Q: The target is an HxlR family transcriptional regulator from Actinomycetes.

Target sequence: MLARLGERWATLLVASLADGPRHHGDLRREHPQLTQKMLTQTLRGLERDGFVDRCVETTVVPARVRYSLTGLGRQLLSLQRTVYDWAEAHVDAIRSARQDFDTRVLRGERPSVIELNRVHRG

Starting nanobody, numbered sequentially along its chain: QVQLQESGGGLVQPGGSLRLSCAASGSTLFIPEIGWYRQAPGKQRELVAAIILRDGIYYADSVKGRFTISRDNAKNTVYLQMNSLKPEDTAVYYCTARSLRSGVLYWGQGTQVTVSS

Co-folded model of the target and the binder:
């Protein structure tokens, strides 16, 4: 279940449902890189985990499938947004840390773990 | 809000190469999808290549083996290396980024690529 937070498509599809219910075709058009099979599998996984409700609209022909976030799904969306907002607020610090790390790698300072194990010498 | 600025377009002969660059500003560190669309005159926009959630890479069938997408996170820049260019690759190329917060796709202004003799 929590592995779905790291899944490539689950995060995007939860965000796509933020503003209300969407039909399967709408999600397909918004995410052309997703095959129909992958879209269906991801949405079924979200439904199985209780994040998404699936509704078949049989009052139209052909029948249409509509998806919406559950109450739990909206909590998941809120968590995703909190992490995103935190990361956005700390962009400069994260960017600086990456640059410092990349500089150390270029200078051949990569085995810092080994250096920590040798701290006792000195 | 993410702002996207493309560069590197131009005129090239068939079989030639170009490298497009997209400089991203704003909240770019955790963009779940960033990539390139193109639109030829009179045609719909089509997704050409994308990087999804760090390691996922998508290519349209029409460009596989010829185009390579890559990312330099230190510079917040995405590249599209286009090799073996054909006249049918002629289009305006748009850098795109999808917000995790809203699921909305942001678009750059576009850069013209023209492949002709």
């Amino acid at each position: 279940m929590l592995a779905r937070l790291g899944e490539r498509w689950a995060t995007l599809l939860v965000a796509s449902l933020a503003d209300g219910p969407r039909h399967h075709g709408d999600l397909r058009r918004e995410h052309p890189q997703l095959t129909q099979k992958m879209l269906t599998q991801t949405l079924r996984g979200l439904e199985r985990d209780g994040f998404v409700d699936r509704c078949v609209e049989t009052t139209v022909v052909p029948a249409r499938v509509r998806y919406s976030l559950t109450g739990l799904g909206r909590q998941l969306l809120s968590l995703q947004r909190t992490v995103y907002d935190w990361a956005e607020a700390h962009v400069d610090a994260i960017r600086s840390a990456r640059q410092d790390f990349d500089t150390r790698v270029l200078r051949g300072e990569r085995p810092s773990v080994i250096e920590l194990n040798r701290v006792h010498r000195g | 809000q993410v702002q996207l600025q493309e560069s590197g377009g131009g005129l090239v002969q068939p079989g030639g190469s170009l490298r497009l660059s997209c400089a991203a500003s704003g909240s770019t560190l955790f963009i779940p999808e960033i990539g390139w669309y193109r639109q030829a005159p009179g045609k719909q926009r089509e997704l050409v290549a994308a990087i999804i959630l760090r390691d996922g890479i998508y290519y349209a069938d029409s460009v596989k083996g010829r185009f390579t997408i890559s990312r330099d996170n230190a510079k917040n820049t995405v590249y599209l290396q286009m090799n073996s260019l054909k006249p049918e690759d002629t289009a305006v190329y748009y850098c795109t980024a999808r917000s995790l917060r809203s699921g909305v796709l942001y678009w750059g202004q576009g850069t013209q690529v023209t492949v002709s003799s």

A: Every structure and outcome here is a prediction drawn from a modeled interface, and none is measured.

Q: How does F30V/Y58G fare? The binder's F30, in CDR1, rests against target A87, and Y58, in CDR2, against target Q33.

A: It underperforms the starting design in silico, so the start remains the reference, the best design so far. No reliable pose emerges. Losing two aromatic rings may remove useful packing, but their effects cannot be separated.

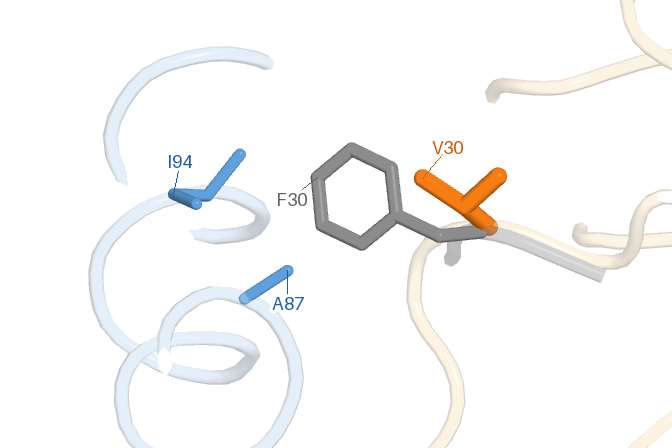
F30V near target A87 and I94, with the old side chain gray, the new one orange and target residues blue. In every panel, a dashed line is a polar contact in that particular model; a bond that most other predictions lack is treated as absent in the text.

Q: What about Y58S/R98L? The binder's R98, in CDR3, lies against target L12 and H31 and hydrogen-bonds to the backbone of target E30.

A: The pair is computed to be unfavorable, and its placement is uncertain. Leucine's side chain cannot make that hydrogen bond, though losing the Y58 ring again could also be responsible.

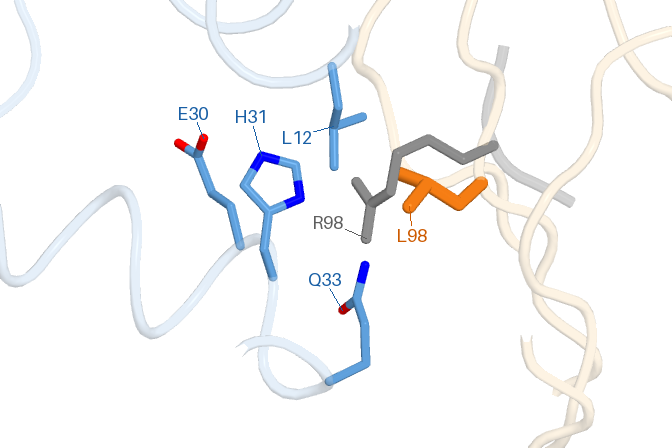
R98L with target L12, E30, H31 and Q33.

Q: And R101P? This CDR3 arginine forms a salt bridge with target D85 and leans on target Y84 and the like-charged R81, which its backbone also hydrogen-bonds.

A: Proline is predicted to be harmful, leaving no dependable pose. It lacks a backbone NH and restricts the loop's shape, which may disturb the fit against R81. It also offers D85 no polar partner.

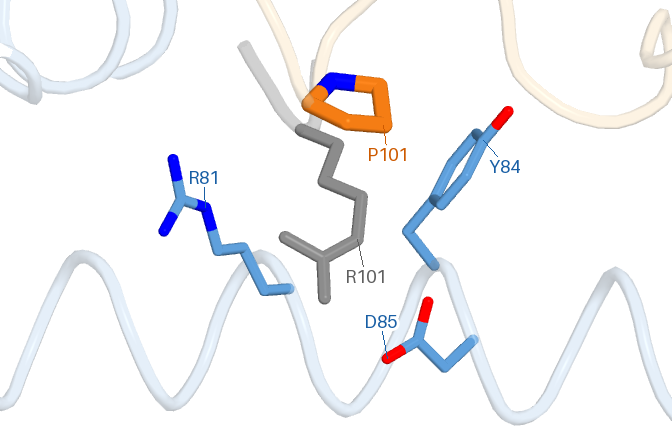
R101P with target R81, Y84 and D85.

Q: The binder's E33, in CDR1, hydrogen-bonds to target Q33. What does E33N do?

A: It is inferior by the score, with no trustworthy binding geometry. Asparagine is shorter and uncharged, so the position may need glutamate's reach or its charge.

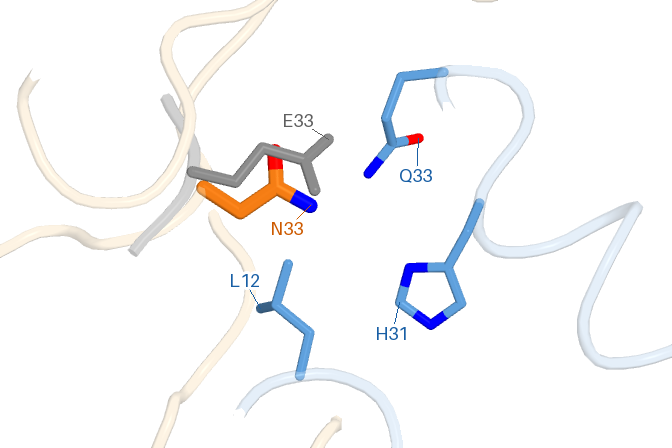
E33N with target L12, H31 and Q33.

Q: L29K/Y58D changes the CDR1 leucine touching target V91 and I94, along with the tyrosine on target Q33. What follows?

A: This step underperforms in silico and yields no convincing pose. Lysine may be poorly suited to a hydrophobic patch flanked by target arginines, but Y58 is lost too, so the cause stays open.

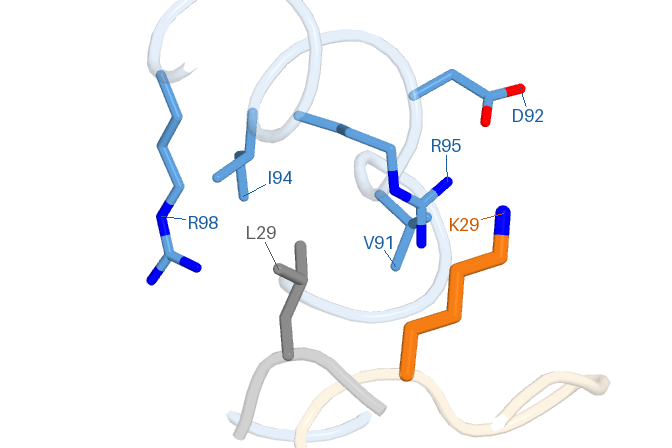
L29K, laid onto the earlier design's pose, with target V91, I94, R95 and R98.

Q: How about F30S/I52V? F30 touches target A87, and I52, in CDR2, sits against target R8 and W9.

A: The pair is predicted to be harmless but no gain, and the reference stays. S30 hydrogen-bonds to target E88, while V52 keeps both neighbors and adds a backbone hydrogen bond to R8. The binder's R101 stops packing against target R81. The new polar contacts may offset the lost bulk.

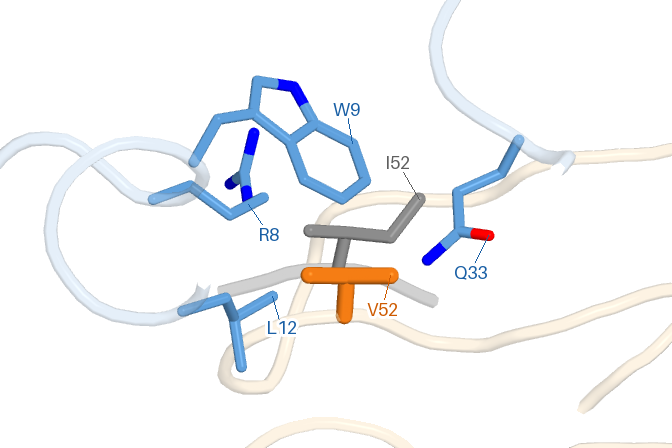
I52V with target R8, W9, L12 and Q33.

Q: S102, in CDR3, only grazes target A15 and R81. What happens with S102N?

A: It outperforms the reference in silico and is carried forward. N102 extends toward target S16, A18 and D19 as well, although every contact remains faint. A longer polar side chain may suit this edge, but the contacts do not clearly explain the gain.

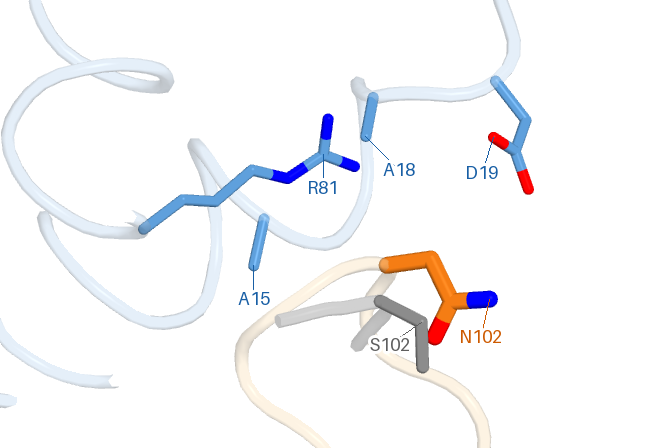
S102N with target A15, A18, D19 and R81.

Q: What of L29S/R101Y? L29 lies on target V91 and I94, and R101 pairs with target D85 while bonding through its backbone to R81.

A: The two designs are about level by the score, so neither substitution is kept. S29 touches target A87, E88 and V91 and hydrogen-bonds to E88. Y101 keeps the backbone bond and exchanges the salt bridge for a hydrogen bond to D85, suggesting that a positive charge is dispensable here.

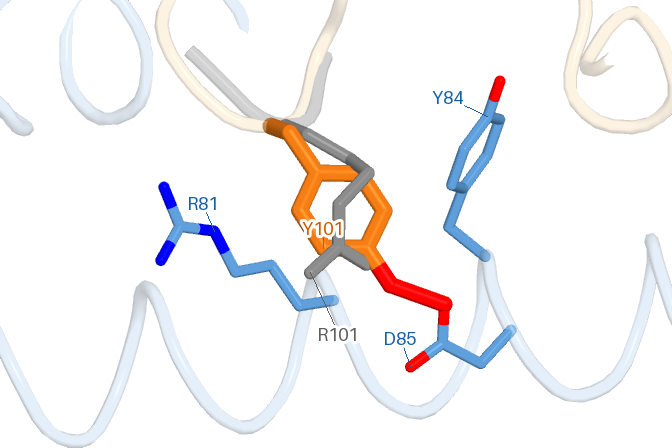
R101Y with target R81, Y84 and D85.

Q: And R98L/N102H? The binder's R98 contacts target L12, E30 and H31, while N102 brushes the region around target D19.

A: The combination is computed to be strongly unfavorable, and no credible pose remains. R98L has now appeared in two losing steps, which hints that the arginine matters, though histidine could also fit poorly at 102.

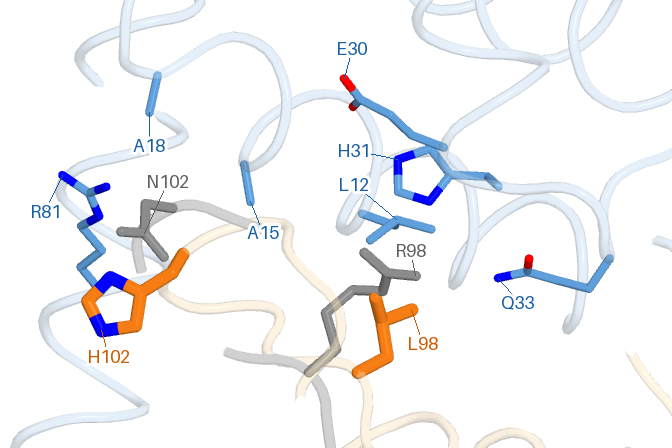
R98L/N102H with target L12, A15, A18, E30, H31 and R81.

Q: In CDR1, T28 skims target E88 and V91, and L29 rests on target V91 and I94. How does T28I/L29F compare?

A: It is superior by the score and becomes the reference. F29 lies against V91, I28 has no lasting target contact, and the binder's L53 gains a backbone hydrogen bond to target R8. The ring may cover the hydrophobic surface better, or isoleucine may reshape the loop, so neither takes sole credit.

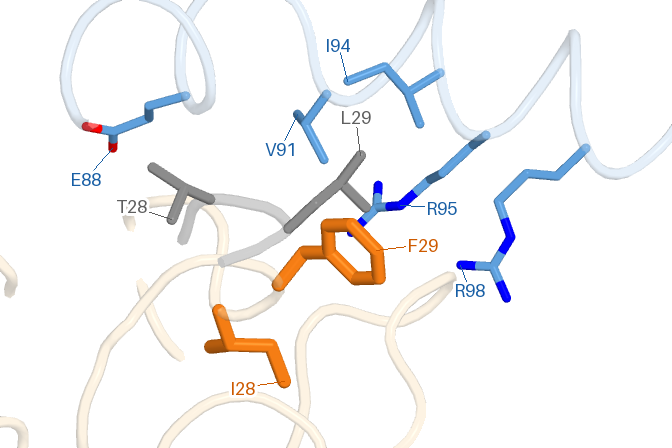
T28I/L29F with target E88, V91, I94, R95 and R98.

Q: What does L100H/R101Y bring to CDR3? L100 touches target T11 and Y84, and R101 still engages target R81 and D85.

A: The pair is predicted to be helpful, and both are retained. H100 sits against R81 and Y84, both new side chains hydrogen-bond to D85, and Y101 preserves the backbone bond to R81. The binder's N102 also gains a hydrogen bond to target D19. These rings plausibly satisfy D85 without putting a positive charge beside R81. R101Y brought no net gain with L29S, so it may depend on its partner.

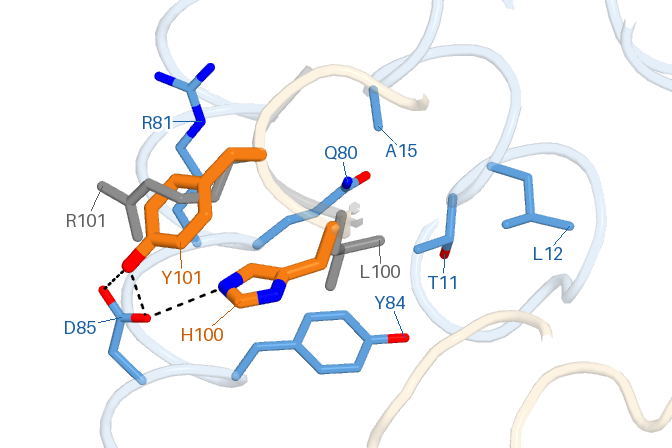
L100H/R101Y with target T11, R81, Y84 and D85.

Q: Y101 contacts target R81 and D85, and G103, also in CDR3, lightly touches target A15 and S16. What about Y101S/G103L?

A: It underperforms badly in silico, without a well-defined pose. Serine probably cannot span R81 and D85 as tyrosine and arginine do, and leucine may crowd the loop or remove flexibility that glycine supplies.

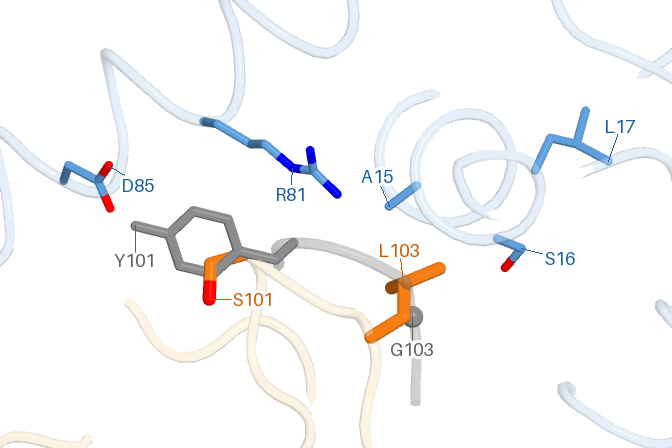
Y101S/G103L with target A15, S16, R81 and D85.

Q: In CDR2, L53 lies against target R8 and T11, and G56 just brushes R8. How does L53F/G56Y do?

A: It is computed to be favorable and is adopted as the reference. F53 reaches target L12 as well as R8 and T11, and Y56 settles against R8 and W9. The binder's P32 loses its packing on L12. The rings likely cover more of this helix, whose arginine and tryptophan are natural partners for aromatics.

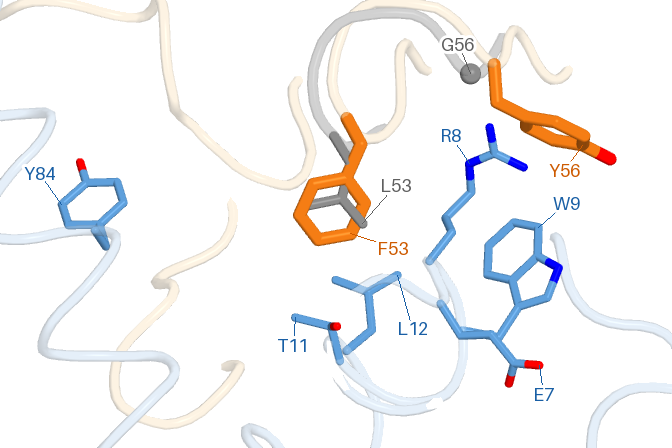
L53F/G56Y with target R8, W9, T11 and L12.

Q: And F53Y/Y101R? F53 covers target R8, T11 and L12, while Y101 lies against target R81 and D85 and hydrogen-bonds to both.

A: The step is computed to be neutral, leaving the reference unchanged. Y53 has the same neighbors. R101 keeps the backbone bond to R81 but sits near its like charge and no longer engages D85. The binder's framework residue N73 loses a backbone hydrogen bond to target R95. Both positions seem to tolerate these large alternatives.

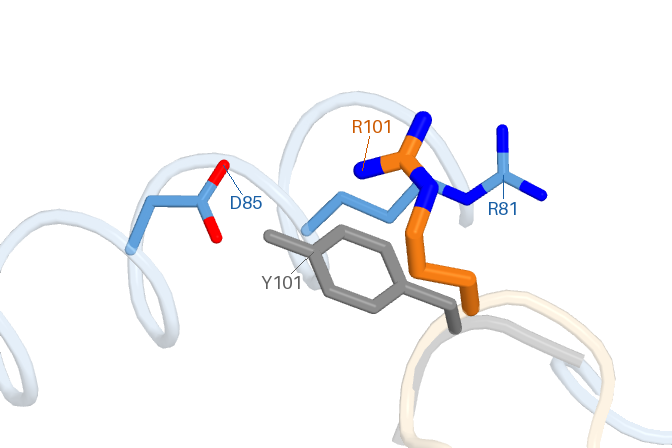
Y101R with target R81 and D85.

Q: What comes of Y56T/N102P, given that Y56 rests on target R8 and W9 and N102 hydrogen-bonds to target D19?

A: It is far inferior by the score. T56 hydrogen-bonds to R8 but gives up the ring's packing, and P102 touches D19 without bonding to it. The binder's I52 loses target R8. H100 loses target R81, and Y101 loses its backbone bond there while gaining contact with target L77. Proline may distort CDR3 as threonine weakens the CDR2 contact.

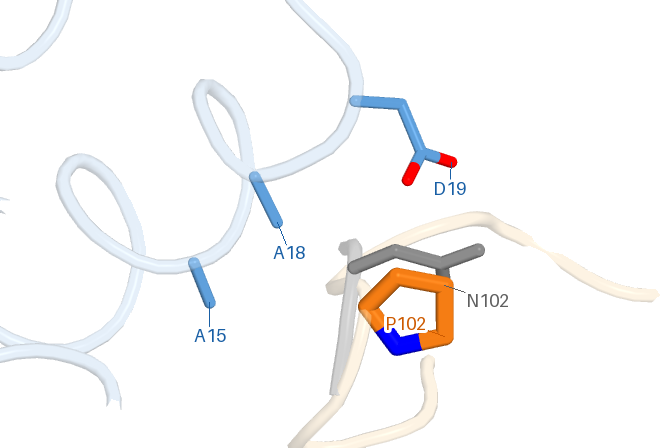
N102P with target A15, A18 and D19.

Q: How does F53I/N102F turn out? F53 sits on target R8, T11 and L12, and N102 is bonded to target D19.

A: The pair is predicted to be very harmful. I53 keeps all three neighbors and adds a backbone hydrogen bond to R8, while F102 merely rests against D19. The binder's R54 moves from near target R98 to near R8, another positive charge, and bonds to the backbone of target G6. Replacing D19's polar partner with a nonpolar ring is a plausible cost, though the CDR2 shift may contribute.

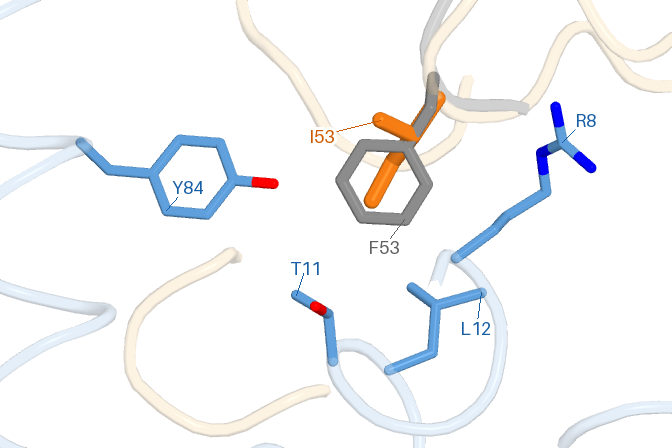
F53I with target R8, T11, L12 and Y84.

Q: The binder's F30 now touches target Y84, A87, E88, V91 and I94, and Y58 remains on target Q33. What about F30G/Y58R?

A: This step is computed to be unfavorable. G30 hardly reaches Y84, while R58 keeps touching Q33 and bonds to its backbone. The binder's F29 trades target R98 for I94, and its E33 and Y37 gain packing on target Q33 and P32, respectively. These additions apparently cannot make up for the two rings, although the earlier F30S result cautions against blaming position 30 alone.

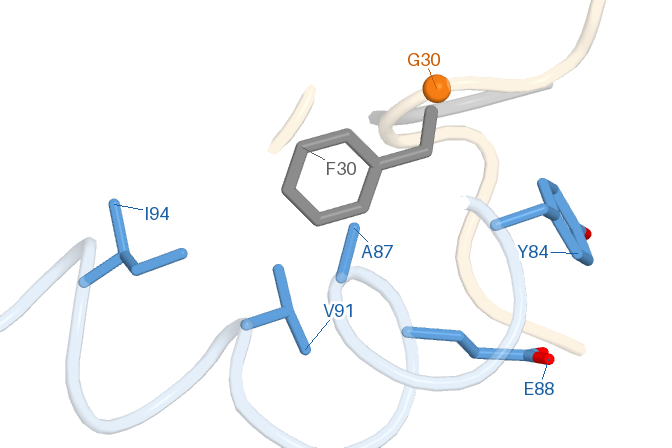
F30G with target Y84, A87, E88, V91 and I94.

Q: And F29L/P32N in CDR1? F29 contacts target V91 and R98, and the binder's P32 only skims target L12.

A: It underperforms by a wide margin in silico. L29 moves to target E88, and the binder's N32, I31 and F53 gain contacts with target Y84, including backbone hydrogen bonds from the first two. F30 loses target A87, V91 and I94. Removing proline may let the loop slide off that hydrophobic patch, though the smaller residue at 29 could share the blame.

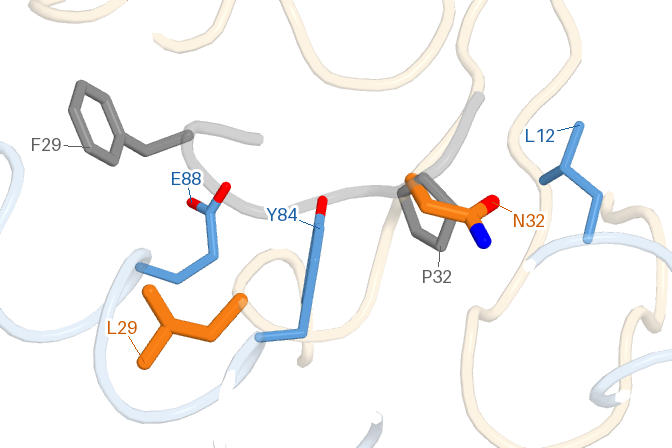
F29L/P32N, with the old binder laid onto the new pose, near target L12, Y84 and E88.

Q: Which design is best overall?

A: The one carrying T28I/L29F/L53F/G56Y/L100H/R101Y/S102N. It is far superior to the start by the score, and its interface is predicted with confidence.

Final sequence: QVQLQESGGGLVQPGGSLRLSCAASGSIFFIPEIGWYRQAPGKQRELVAAIIFRDYIYYADSVKGRFTISRDNAKNTVYLQMNSLKPEDTAVYYCTARSHYNGVLYWGQGTQVTVSS

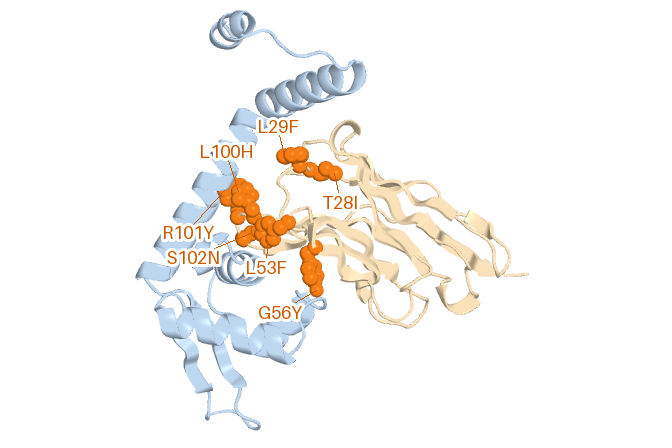
The whole final complex, with the target pale blue, the binder pale orange and side chains that differ from the start as orange spheres.

Q: What does this target want from a binder?

A: The predictions favor aromatic cover on two helical patches. The binder's F29 and F30 lie on the surface around target V91, while F53 and Y56, beside I52, cover target R8, W9, T11 and L12. Tyrosine also appears acceptable at 53, and the binder's D55 adds a salt bridge to R8.

In CDR3, they favor rings with polar groups, H100 and Y101, against target R81, Y84 and D85. A backbone hydrogen bond from 101 to R81 persists with either tyrosine or arginine. Position 102 does best with asparagine, which can hydrogen-bond to target D19. Around the target's E30 to Q33 stretch, the predictions favor keeping the binder's E33, Y58 and R98.

They argue against proline at 101 and asparagine at 33, each unfavorable on its own. Replacing Y58 or R98, putting proline or a ring at 102, shrinking 56 or 101, and disturbing P32 or G103 also accompany predicted losses, but only in pairs, so those warnings are less certain.